The starting design is a nanobody set against a KTSC domain-containing protein from Lactobacillales. All structures and binding changes here are computed predictions, not laboratory observations.

Target: MIYYFHDGIMDKVEYDPSSLDMVITFASGSKIKLLYVLTDTFYQLTNSPNPYDYFETIILEDPRIGRG

Starting nanobody: QVQLQESGGGLVQAGGSLRLSCAASGRTSLIVSTGWFRQAPGKEREFVAAISWFSGSTKYVDSVKGRFTISRDNSKNTVYLEMNSLKPEDTAVYYCGAPVTPVRDNFGESDVDYWGQGTQVTVSS

Backbone model:
């Protein structure tokens, strides 16, 4: 699953619901791989009115989400 | 575990410039930002500047605004501090520090999970 952002901070997110792996690419070109990401988290991120804020405040602070 | 190594310190005359580097190694996916702190003799370590690895958003202490620029090179896991218009009061050991969780308020010493060893900057008049 792939979603493209338009907020000037995030570029895209790639998510595999079978592996629960998520890769976020930022406008700077940097990437982060996230592990054990539930599909609901992908929808919350992509439907968020401020996706970077959701990433920073929810995803990065969730102890259940691993960093690749 | 993350290791941070500062470099680029030295002796410079007032009005001069230096560029500090902070190279991260080990499990660098754990860090979310990098900040520079400095400690002058007999003083407490103080915040100087910070940058987010992801958003590129920056923060500076008022005394260095317009003179110092923090930047990053994600491909090298390195953060830079370009110091211009240096003054004798900028003399200190400069440390880089990295938190593993985002800092929402003032970026303070207690927020840092990993510290470097420090690099000396000396500004003569």
């Amino acid at each position: 699953m792939i979603y493209y952002f338009h907020d000037g901070i995030m570029d895209k997110v790639e998510y595999d619901p079978s592996s629960l792996d998520m890769v976020i690419t930022f406008a700077s070109g940097s990437k982060i791989k996230l592990l054990y990401v539930l599909t609901d988290t992908f929808y919350q991120l992509t439907n968020s009115p401020n996706p970077y804020d959701y990433f920073e405040t929810i995803i990065l602070e969730d102890p259940r989400i691993g960093r690749g | 575990q993350v290791q941070l190594q500062e470099s680029g310190g030295g002796l410079v005359q007032a009005g001069g410039s230096l560029r500090l580097s902070c190279a991260a190694s080990g499990r660098t996916s754990l860090i979310v930002s990098t900040g520079w702190f400095r400690q002058a003799p007999g003083k407490e370590r103080e915040f100087v500047a910070a940058i987010s690895w992801f958003s590129g958003s920056t923060k500076y202490v008022d005394s260095v605004k317009g003179r110092f620029t923090i930047s990053r090179d994600n491909s090298k896991n390195t953060v830079y501090l370009e110091m211009n218009s240096l003054k004798p009061e900028d003399t200190a050991v400069y440390y880089c520090g990295a938190p593993v969780t985002p800092v929402r308020d003032n970026f303070g010493e207690s927020d840092v999970d990993y510290w470097g060893q420090g690099t000396q900057v000396t500004v003569s008049s």

Numbering is sequential along each chain, rather than by an antibody scheme. In the nanobody's CDR1 loop, Ser29 and Leu30 hydrogen-bond to the target's tail, Arg67 and Gly68. In CDR2, Phe54 rests against target Phe26, Ile32, Tyr52 and Phe55, while Ser52 and Ser55 meet target Tyr52. In CDR3, Val100 bonds to target Arg67 through the backbone, and Pro102 lies on the target's helical Glu56 and Leu60. Framework residues Arg72 and Asn74 reach target Ser28 and Ser30, respectively. Every mutation is made in the nanobody, on the best design so far.

## Round 1

Q: Would switching to the Phe54Trp variant improve predicted binding?

A: No, it is a setback. The variant cannot be placed reliably on the target. Tryptophan's double ring may be too bulky for the hydrophobic patch that phenylalanine occupies.

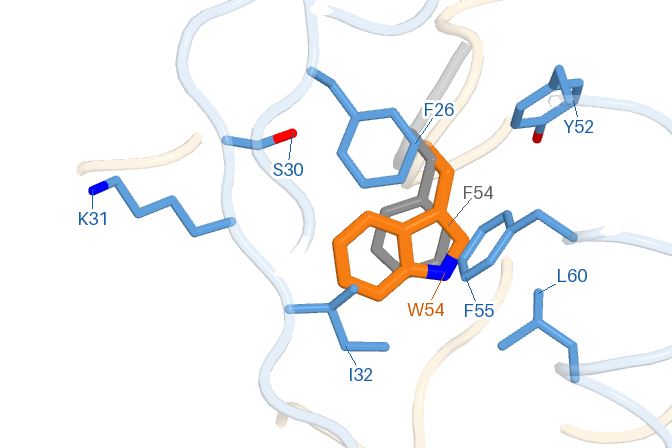
Phe54Trp overlaid on the earlier pose near target Phe26, Ile32, Tyr52 and Phe55, with the old side chain gray, the new one orange and target residues blue. Throughout, dashed lines are the polar contacts of just the one model drawn; the description keeps to bonds found in a majority of the models.

## Round 2

Q: Do Ser29Asp, Ile31Leu, Phe54Leu and Arg104Gln together make a weaker binder?

A: Yes, it is predicted to be weaker, and its position is uncertain. Ile31 and Arg104 only graze target Arg67 and Thr57, respectively. Losing Phe54's ring is a plausible cause, but the mutations cannot be separated.

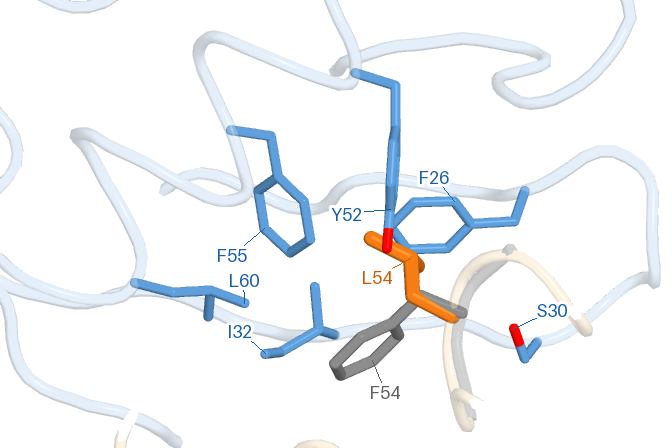
Phe54Leu overlaid on the earlier pose near target Phe26, Ile32, Tyr52 and Phe55.

## Round 3

Q: If built, would a variant with Ser29Asn and Arg104Gln beat the best design so far?

A: Probably not; it is predicted to fall short. Asparagine may disturb Ser29's hydrogen bonds to the target's tail, and glutamine removes a positive charge near an acidic helix. Without a dependable pose, the cause stays open.

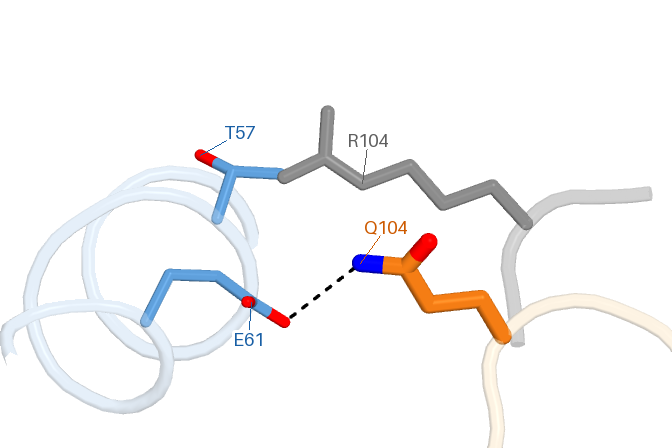
Arg104Gln with target Thr57 and Glu61.

## Round 4

Q: Does Phe54His improve complementarity with the target?

A: No, predicted binding worsens, and no convincing arrangement emerges. Histidine keeps a flat ring, but a smaller, more polar one, probably ill suited to these hydrophobic neighbours.

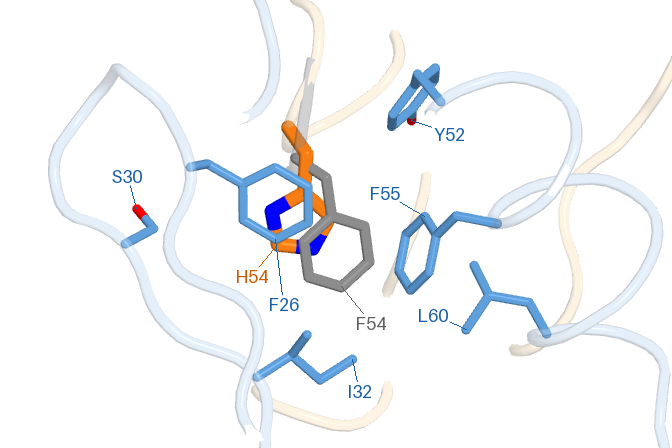
Phe54His with target Phe26, Ile32, Tyr52 and Phe55.

## Round 5

Q: Would Ser29Glu tighten or loosen the grip on the target?

A: Loosen it, by prediction. Glutamate might seem a natural partner for target Arg67, yet the complex becomes uncertain. Its longer side chain may not fit where serine bonds to the backbone of target Gly68.

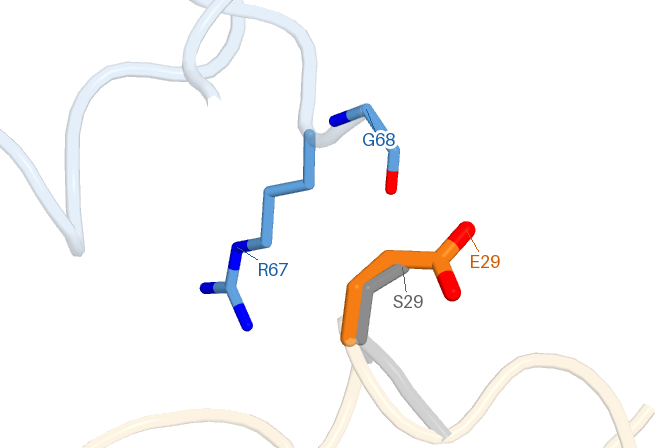
Ser29Glu overlaid on the earlier pose near target Arg67 and Gly68.

## Round 6

Q: Should Gly56Leu be considered a gain-of-binding variant?

A: Yes, it gains predicted binding and is carried forward. Glycine makes no lasting contact, whereas leucine packs against target Ser28, probably covering unused surface beside CDR2. The framework also adjusts: Arg72 gains a hydrogen bond to target Ser30, and Asn74 trades its packing there for a bond to the backbone of target Ser28.

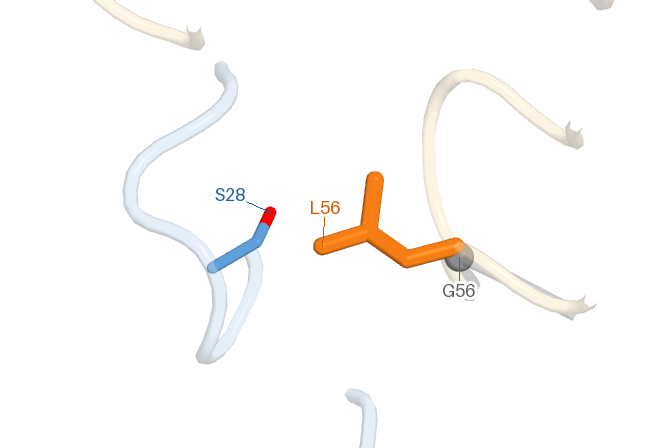
Gly56Leu with target Ser28.

## Round 7

Q: Would adopting Pro102Arg improve on the best design so far?

A: No, the model predicts a setback. Arginine gives up proline's packing on target Glu56 and Leu60 to form a salt bridge with target Glu61. Nanobody Arg104, which holds that bridge in the best design so far, loses it. Although Val103 picks up the Glu56 contact, the exchange apparently costs more than it adds.

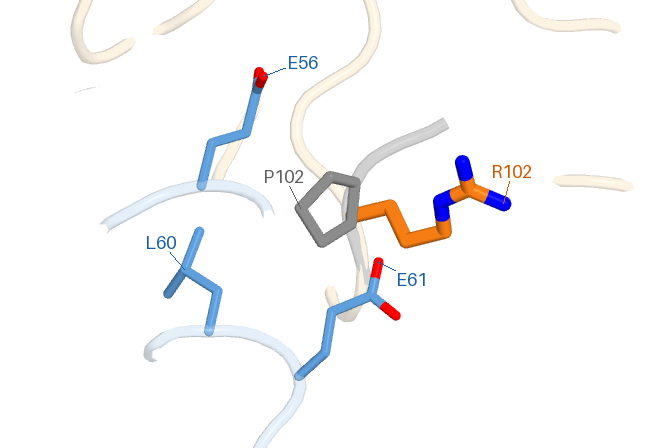
Pro102Arg with target Glu56, Leu60 and Glu61.

## Round 8

Q: Do Ser29Thr and Pro102Leu weaken binding?

A: Yes, in the prediction. Threonine keeps the hydrogen bond to target Gly68 but loses serine's packing on target Arg67. Leucine touches the same residues as proline, yet Arg104's salt bridge disappears again. Proline's rigid ring may hold CDR3 in shape, though either mutation could be responsible.

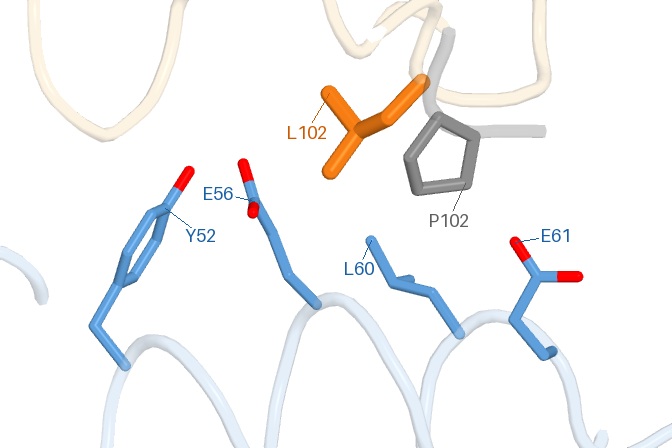
Pro102Leu with target Glu56, Leu60 and Glu61.

## Round 9

Q: Would a Phe54Gln variant outdo the best design so far?

A: Probably not; it is predicted to fall far short and finds no trustworthy placement. A flexible, polar amide is likely a poor substitute for a ring nestled among hydrophobic side chains.

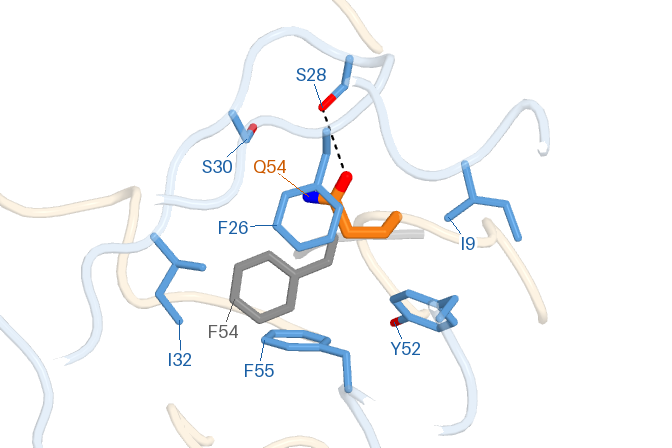
Phe54Gln with target Phe26, Ile32, Tyr52 and Phe55.

## Round 10

Q: Does Arg104Leu make the two surfaces a better match?

A: No, computed binding worsens. The salt bridge to target Glu61 goes, and leucine finds no steady contact in return. This position seems to need a group that can bond to the acidic helix.

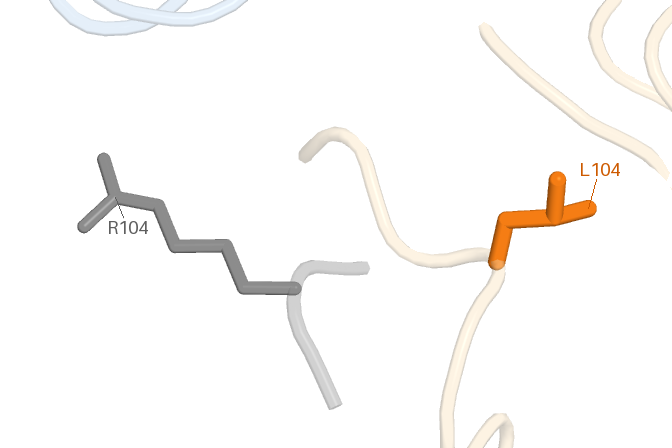
Arg104Leu, with the old binder overlaid on the new pose and no target residue close enough to draw.

## Round 11

Q: Would Phe54Val tighten or loosen the hold?

A: It is predicted to loosen it greatly, leaving the binding geometry unresolved. Valine is hydrophobic but short, so it probably cannot span the patch from target Phe26 to Phe55.

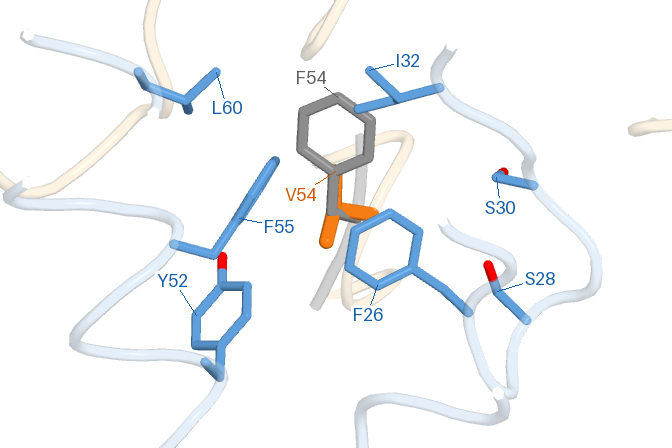
Phe54Val with target Phe26, Ile32, Tyr52 and Phe55.

## Round 12

Q: Do Thr101Arg and Arg104Tyr amount to a gain of binding?

A: Yes, a predicted gain, and both are kept. Thr101 only brushes target Glu61, whereas Arg101 forms a salt bridge with it. Tyr104 replaces the old bridge with a hydrogen bond to Glu61 and packs on target Glu56 and Thr57. Nanobody Asn74 also regains contact with target Ser30. The pair seems to preserve charge pairing while covering more helix, but neither mutation is tested alone.

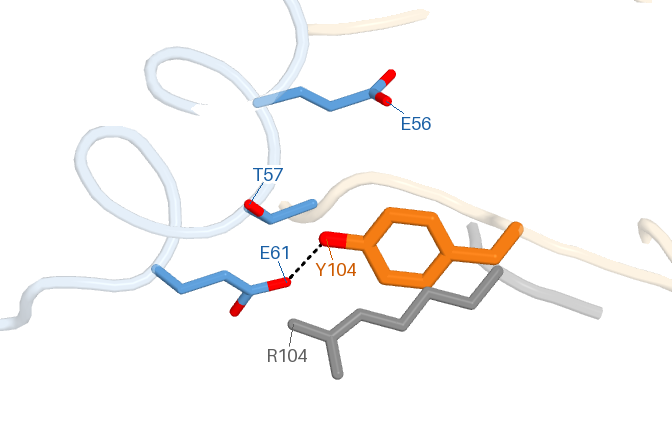
Arg104Tyr with target Glu56, Thr57 and Glu61.

## Round 13

Q: Would taking on Arg27Tyr and Arg101Asn improve the design?

A: No, this is a computed setback. Tyr27 keeps arginine's hydrogen bond to the backbone of target Arg67. Asn101 merely skims target Leu60, Glu61 and Arg67, and Asn74 slips off target Ser30. The lost salt bridge to Glu61 is the likeliest cause, though it is not isolated.

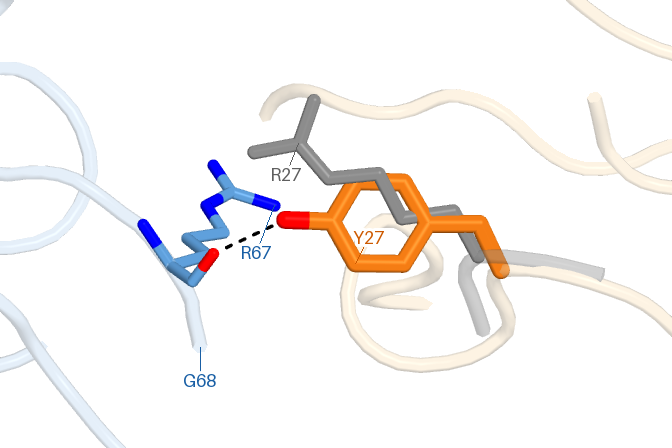
Arg27Tyr with target Arg67 and Gly68.

## Round 14

Q: Does Ser52Asn make the nanobody a weaker binder?

A: No, it is predicted to be stronger, and the mutation stays. By this stage nanobody Ser52 is only in faint contact with target Tyr52. Asparagine restores a hydrogen bond, probably because its amide reaches farther.

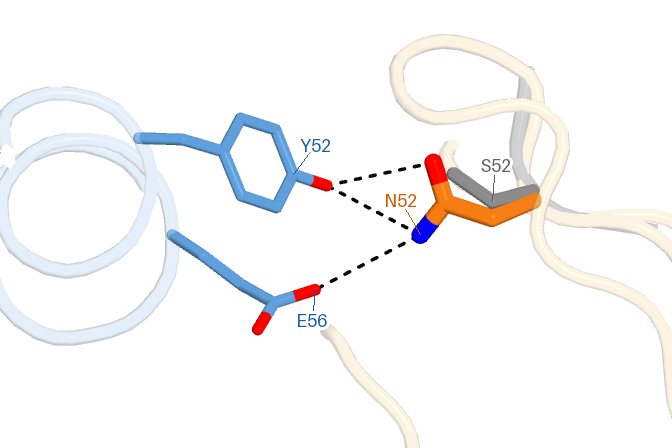
Ser52Asn with target Tyr52 and Glu56.

## Round 15

Q: Would combining Ser29Thr, Leu30Trp, Ser55Phe and Arg101Tyr beat the best design so far?

A: Probably not; predicted binding is far worse, with no credible pose. Large rings replace Leu30 against target Arg67, Ser55 against target Tyr52, and the arginine paired with target Glu61. Crowding or lost charge could explain it, but no single mutation can be blamed.

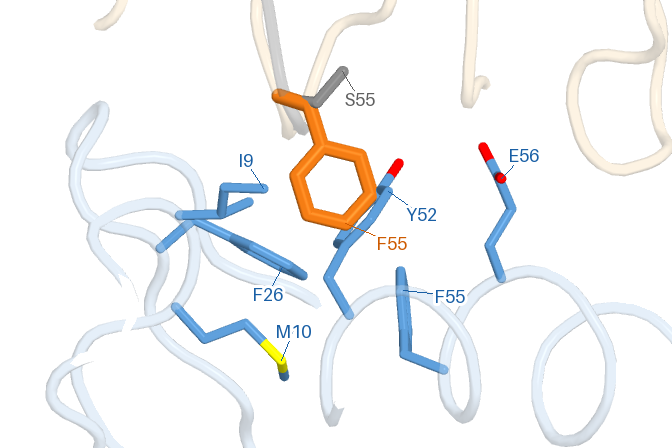
Ser55Phe overlaid on the earlier pose near target Ile9, Phe26, Tyr52 and Phe55.

## Round 16

Q: Does Ser55Ile improve the fit at the interface?

A: Yes, modelled binding improves, and isoleucine is retained. Like serine, it packs on target Tyr52, but its branched hydrocarbon probably suits the aromatic ring better. Neighbouring Phe54 also gains a backbone hydrogen bond to target Ser28.

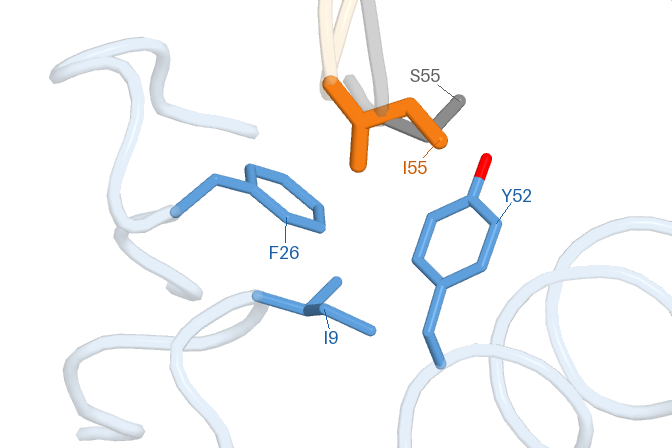
Ser55Ile with target Ile9, Phe26 and Tyr52.

## Round 17

Q: Would Ser29Asp, Pro99Ala, Gly108Thr and Asp111Ser tighten or loosen the grip?

A: Tighten it, by prediction, and all are kept. Asp29 rests on target Gly68, giving up serine's hydrogen bond there and its packing on target Arg67. The CDR3 positions make no persistent target contact before or after, although Pro102 now also touches target Glu61. The contacts do not explain the gain; a change in loop shape is one possibility.

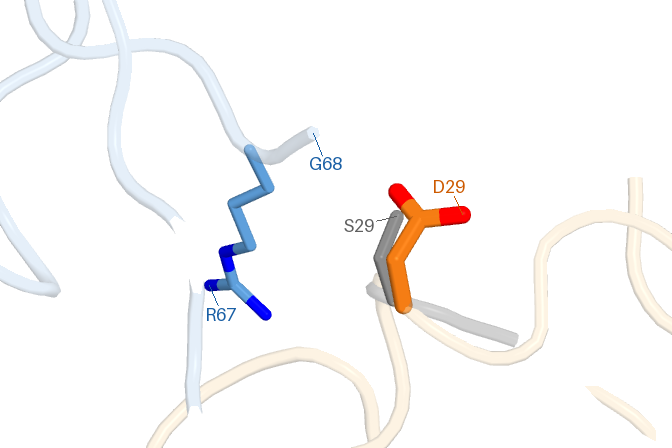
Ser29Asp with target Arg67 and Gly68.

## What the target wants

The overall best design comes from round 17 and is predicted to bind far better than the start, with a confidently modelled interface. It carries Ser29Asp, Ser52Asn, Ser55Ile, Gly56Leu, Pro99Ala, Thr101Arg, Arg104Tyr, Gly108Thr and Asp111Ser.

Final nanobody: QVQLQESGGGLVQAGGSLRLSCAASGRTDLIVSTGWFRQAPGKEREFVAAINWFILSTKYVDSVKGRFTISRDNSKNTVYLEMNSLKPEDTAVYYCGAAVRPVYDNFTESSVDYWGQGTQVTVSS

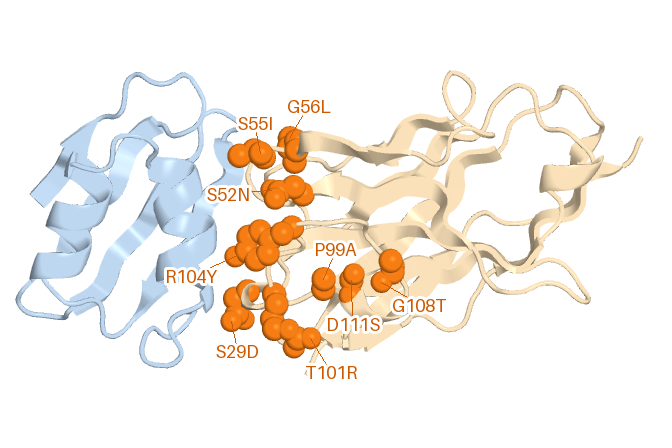
The final complex, with the target pale blue, the nanobody pale orange and side chains that differ from the start as orange spheres.

The predictions favor a CDR2 anchored by Phe54 against target Phe26, Ile32 and Phe55. Around it, they favor a hydrogen-bonding amide at position 52 and an aliphatic side chain at 55, both meeting target Tyr52, plus leucine at 56 against target Ser28. Framework Arg72 and Asn74 add polar bonds to target Ser30 and Ser28.

Along the target's acidic helix, they favor Pro102 and a Tyr104 that both packs and hydrogen-bonds, accompanied by Arg101, although its salt bridge is not evident in the final model. The target's Arg67 is held through backbone hydrogen bonds by Arg27, Leu30 and Val100. Position 29 is less clear, since aspartate is favored only in one combination.

The predictions argue against larger, smaller or more polar replacements for Phe54, glutamate at 29, replacing Pro102, and giving up the bond to target Glu61 without a substitute.